Q: What surface does this antibody Fv cover? Its target is a toxin-activating lysine-acyltransferase from Ascidiaceihabitans sp.

Target: MGTNKTDVPTSEEFTSTLGKASWLLAQSALHKNMPVSWIEPNIMAPLMFKQLRVFTRGNQPLAFLTWGYVSFAVSERLKHPDYQIALTDWRSGPDVAVVECVSPFVDGEQFKINFLKEVEQAKAARI

Starting binder: VH: EVQLVESGGGLVQPGGSLRLSCAASGFTLGRRKLHWVRQAPGKGLEWVAVIRFRGGLSAYADSVKGRFTISADTSKNTAYLQMNSLRAEDTAVYYCARMRRALDETSAYWGQGTLVTVSS VL: DIQMTQSPSSLSASVGDRVTITCRASQDKLVYVAWYQQKPGKAPKLLIYSASSDLSGVPSRFSGSGSGTDFTLTISSLQPEDFATYYCQQLHNDIWTFGQGTKVEIK

A: It covers target loops around L30, P81 and F105, the strand carrying E100, and nearby helices. Numbering is sequential along each chain. Every structure and outcome here is computed, and none is measured. Each design edits the template, the best binder so far.

Q: Light-chain L91 packs against target F105 and V106, and light-chain N93 makes backbone hydrogen bonds with target A29 and P104. Say we engineer in L91F+N93I. Predicted gain, loss, or no real change?

A: A large loss. F91 shifts to target D107, and I93 loses the A29 bond. Either could unsettle this loop.

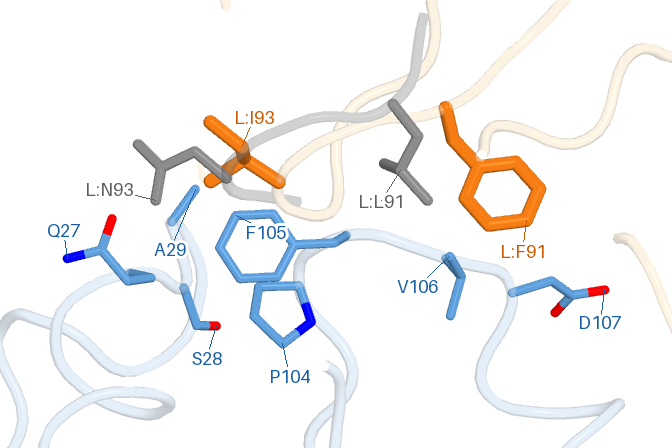
Light-chain L91F+N93I near target A29 and P104 to D107, with old side chains gray, new ones orange and target residues blue. In every panel, a dashed line is a polar contact in that particular model; the description keeps to bonds found in a majority of the models.

Q: Heavy-chain R31 hydrogen-bonds to the target backbone at L78 and V99, and light-chain D94 to target S28, A29 and P104. Is R31M+D94V a weaker or stronger predicted partner?

A: Much weaker, it appears. No reliable pose emerges, so blaming lost polar contacts is only an inference.

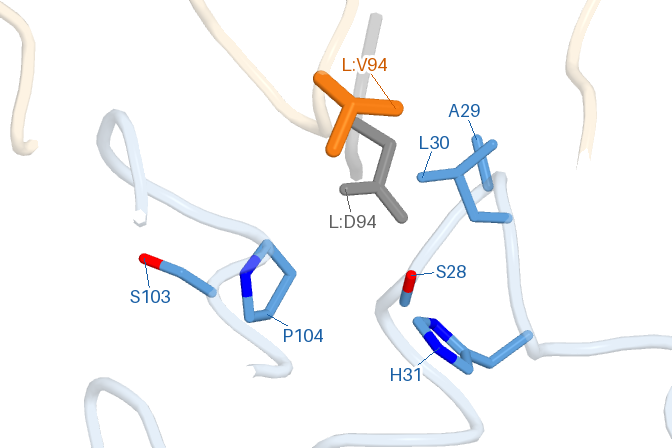
Light-chain D94V near target S28, L30 and P104.

Q: Heavy-chain R100 forms a salt bridge with target E109. Does heavy-chain R100S + light-chain D94E reduce predicted binding?

A: No, binding holds, and the template stays. S100 has no steady contact, while E94 still bonds to target S28. The bridge seems dispensable, and the longer acid tolerable.

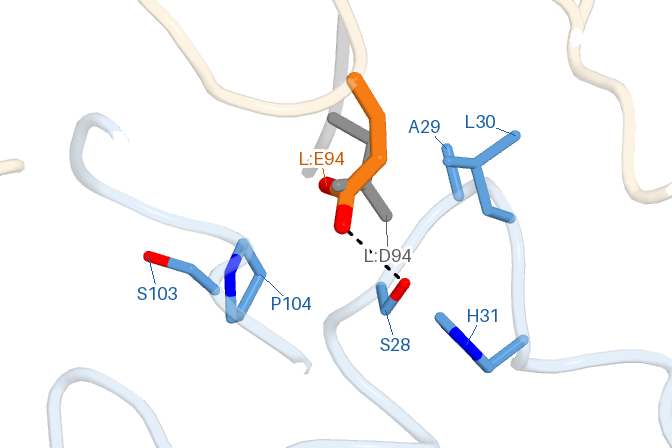
Light-chain D94E near target S28, S103 and P104.

Q: Heavy-chain R54 bonds to target E100 and the Y83 backbone. Light-chain V31 rests on target R57, L62 and V106, and light-chain Y49 grazes target D107. Does R54F+V31F+Y49V improve modelled binding?

A: No, it binds far worse, with no dependable pose. Losing the E100 salt bridge is one possible cause.

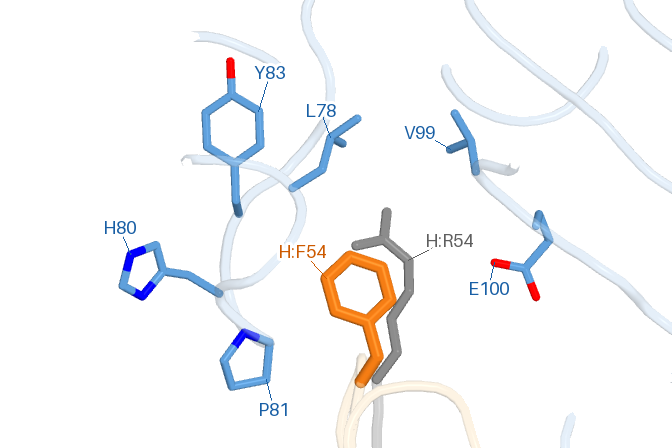
Heavy-chain R54F near target Y83 and E100.

Q: Heavy-chain R101 hydrogen-bonds to target Q110 and, through its backbone, target D107. Is heavy-chain R101T + light-chain D94W expected to make the binder stickier?

A: No, likely much less sticky. The pose is uncertain, but tryptophan may be too bulky for the acid's place beside target S28.

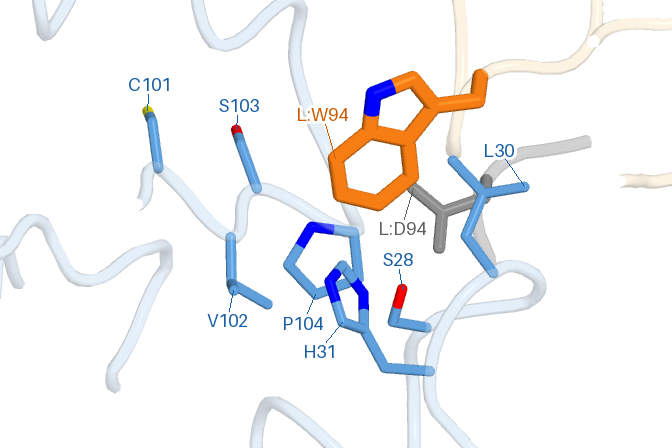
Light-chain D94W near target S28, L30 and P104.

Q: Heavy-chain G55 pairs backbone to backbone with target P81. Say we introduce heavy-chain G55V + light-chain D94E. Predicted gain, loss, or no real change?

A: A large loss. V55 only brushes target W38 and P81, while E94 keeps target S28 but loses P104. Since D94E is tolerated alongside R100S, suspicion falls on valine, which may resist a backbone shape glycine allows.

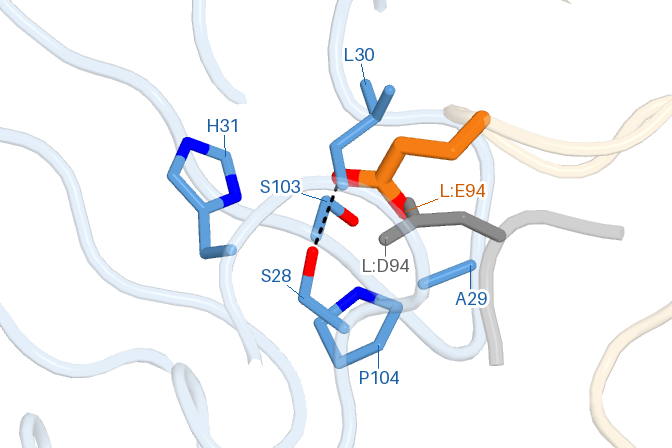
Light-chain D94E near target S28, L30 and P104.

Q: Heavy-chain S58 skims target A29 and L30, and light-chain N93 bonds to target A29 and P104. Is S58T+N93T a weaker or stronger modelled partner?

A: Weaker, it appears. T58 remains marginal, while T93, like I93, loses the A29 bond. Branching close to the backbone may fit poorly at 93.

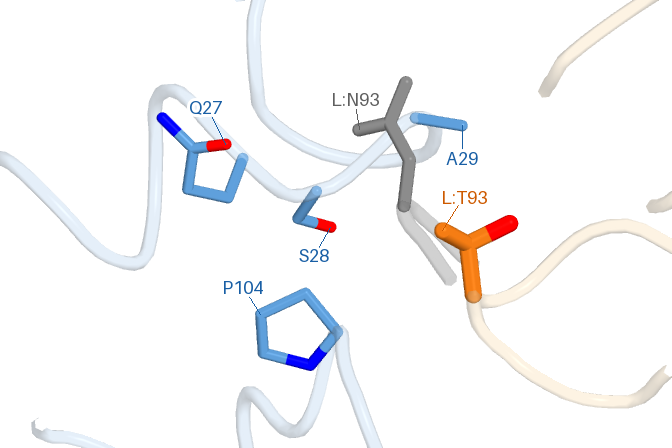
Light-chain N93T near target A29 and P104.

Q: Light-chain I95 sits against target A29. Does light-chain I95V+L91F + heavy-chain R101L, which also revisits the contacts at target F105 and Q110, reduce predicted binding?

A: Yes, it reduces it. L101 packs against target D107 and Q110 without hydrogen bonds, and V95 and F91 hardly reach the target. Looser packing and lost polar bonds may both contribute.

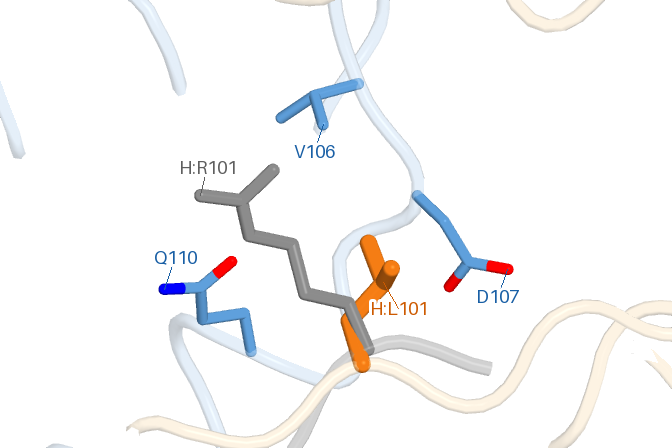
Heavy-chain R101L near target D107 and Q110.

Q: Heavy-chain L103 lies against target I113 and K117, and light-chain Y32 against target V106. Does heavy-chain R101F+L103F + light-chain Y32L improve computed binding?

A: No, it binds worse. F101 meets target E109, Q110 and I113 but lacks arginine's hydrogen bonds, a plausible cost. F103 keeps only K117, and L32 stays on V106.

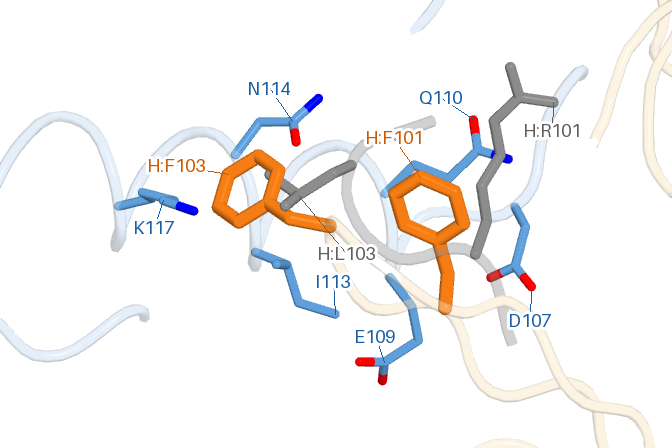
Heavy-chain R101F+L103F near target Q110, I113 and K117.

Q: Heavy-chain A102 grazes target I113, where heavy-chain L103 also packs. Is A102G+L103S expected to make the binder stickier?

A: Yes, likely stickier, and this becomes the template. G102 just brushes I113, and S103 target K117, so these contacts don't explain the gain. Smaller residues may let the loop settle more comfortably.

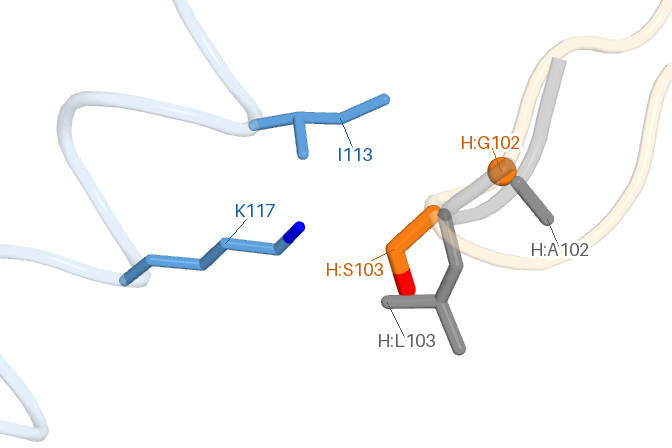
Heavy-chain A102G+L103S near target I113 and K117, with the old binder laid onto the new pose.

Q: Heavy-chain G30 skims target K79 and P81, and heavy-chain R31 now bonds to the target backbone at L78, V98 and V99. Say we build G30S+R31F. Predicted gain, loss, or no real change?

A: Loss. S30 gains a bond to the K79 backbone, but F31 merely packs against target L78 and K79. Like methionine, its side chain cannot donate the hydrogen bonds those carbonyls seem to favor.

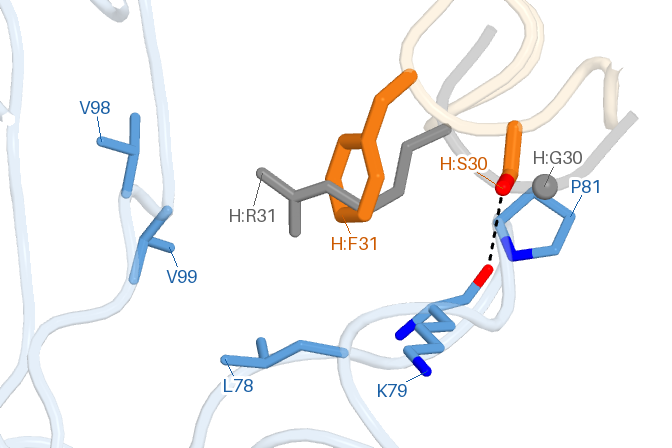
Heavy-chain G30S+R31F near target L78, K79 and V99.

Q: In the heavy chain, R54 holds target E100 and Y83, while binder residues S58 and G102 make only glancing contact. Is R54S+S58Y+G102V a weaker or stronger predicted partner?

A: Much weaker, it appears. S54 loses arginine's bonds, and heavy-chain R31 lets go of target V98. Y58 stays marginal, and V102 packs against target I113. That packing probably cannot repay the missing polar bonds.

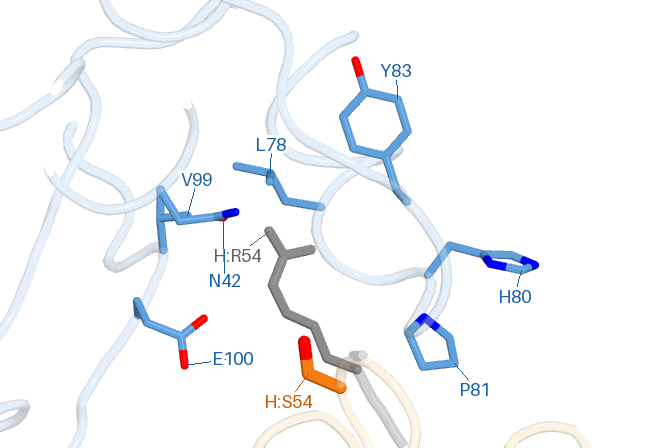
Heavy-chain R54S near target P81, Y83 and E100.

Q: Light-chain L30 grazes target R57 and F105, light-chain H92 rests on that F105, and light-chain N93 now bonds to the target backbone at Q27 and A29. Does L30I+H92Y+N93R reduce predicted binding?

A: No, it increases it, and these edits join the template. I30 has no steady contact, and Y92 keeps F105. R93 bonds to the target backbone at A26 and Q27, while its own backbone pairs with target A29 and P104. Arginine's reach may help, though its effect isn't isolated.

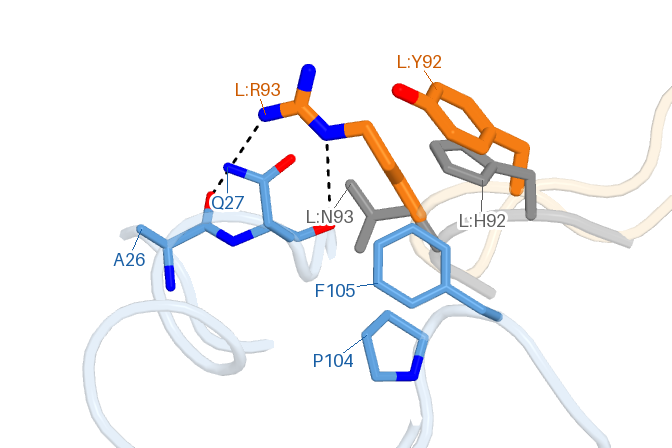
Light-chain H92Y+N93R near target A26, Q27 and F105, with the old binder laid onto the new pose.

Q: Heavy-chain L57 nestles against target L30, H31 and M34. Light-chain Y92 meets target F105, and light-chain D94 bonds to target S28 and P104. Does L57I+Y92L+D94P improve modelled binding?

A: No, it binds far worse, and no trustworthy pose remains. Proline lacks both the acid group and a backbone NH, which may disrupt this loop's bonding.

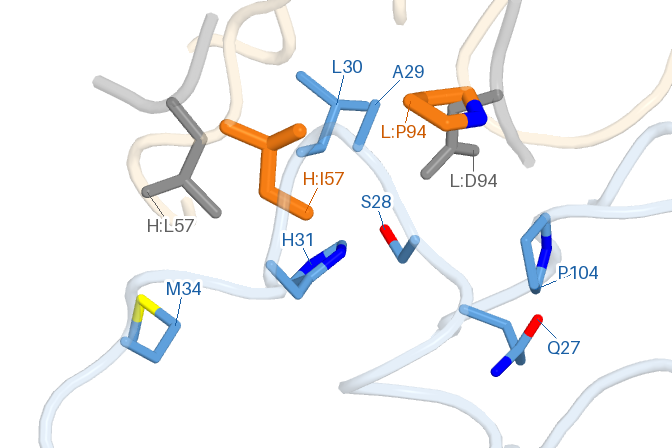
Light-chain D94P + heavy-chain L57I near target S28, L30, M34 and P104, with the variant laid onto the earlier pose.

Q: Heavy-chain R52 touches target L30, hydrogen-bonds to target H31 and forms a salt bridge with target E100. Heavy-chain S58 still skims target A29 and L30. Is R52K+S58T expected to make the binder stickier?

A: Yes, likely stickier, and it becomes the template. K52 keeps those contacts and adds a bond to the target C101 backbone, while light-chain R93 gains packing on target F105. T58 stays marginal, so lysine's fit is the likelier, though unproven, explanation.

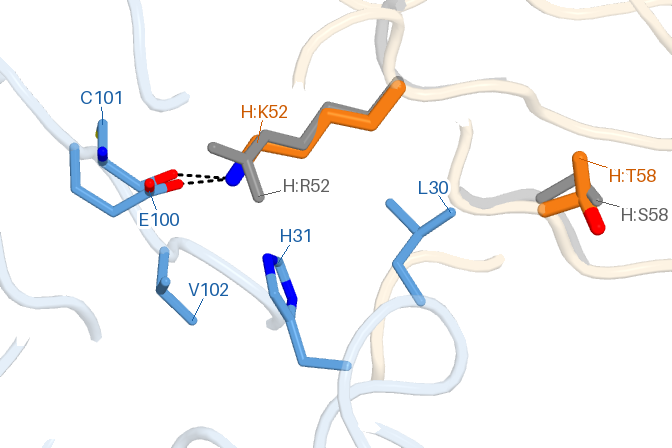
Heavy-chain R52K+S58T near target H31, E100 and C101.

Q: Which design is best overall?

A: The one carrying heavy-chain R52K+S58T+A102G+L103S and light-chain L30I+H92Y+N93R. It is predicted to bind far better than the start, with a confidently modelled interface.

Final binder: VH: EVQLVESGGGLVQPGGSLRLSCAASGFTLGRRKLHWVRQAPGKGLEWVAVIKFRGGLTAYADSVKGRFTISADTSKNTAYLQMNSLRAEDTAVYYCARMRRGSDETSAYWGQGTLVTVSS VL: DIQMTQSPSSLSASVGDRVTITCRASQDKIVYVAWYQQKPGKAPKLLIYSASSDLSGVPSRFSGSGSGTDFTLTISSLQPEDFATYYCQQLYRDIWTFGQGTKVEIK

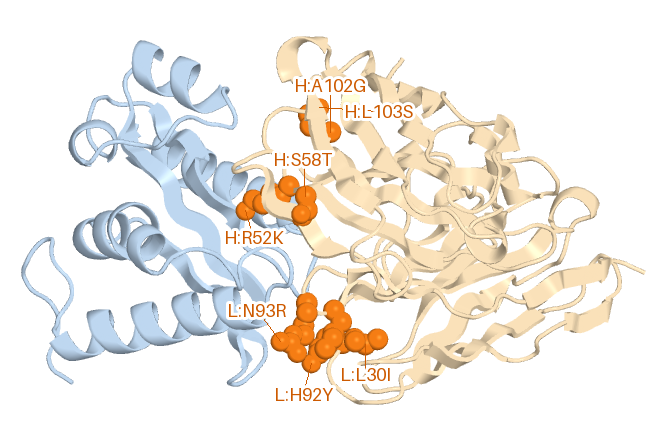
The whole final complex, with the target pale blue, the binder pale orange and side chains that differ from the start as orange spheres.

Q: What does this target want from a binder?

A: The predictions favor positively charged hydrogen-bond donors on the heavy chain: R31 for the target backbone at L78 and V99, and K52 and R54 around target E100. They favor heavy-chain G55 beside target P81 and small residues at heavy-chain 102 and 103, with heavy-chain K33, V50 and L57 covering target L30.

On the light chain, they favor leucine at 91 and an aromatic at 92 against target F105, a long donor at 93, and an acid at 94 for target S28, with this loop's backbone bonded to target A29 and P104.

Because edits come in groups, the warnings are tentative. The predictions disfavor hydrophobic residues at light-chain 94, isoleucine or threonine at light-chain 93, phenylalanine at light-chain 91, valine at heavy-chain 55, and uncharged replacements for heavy-chain R31, R54 or R101.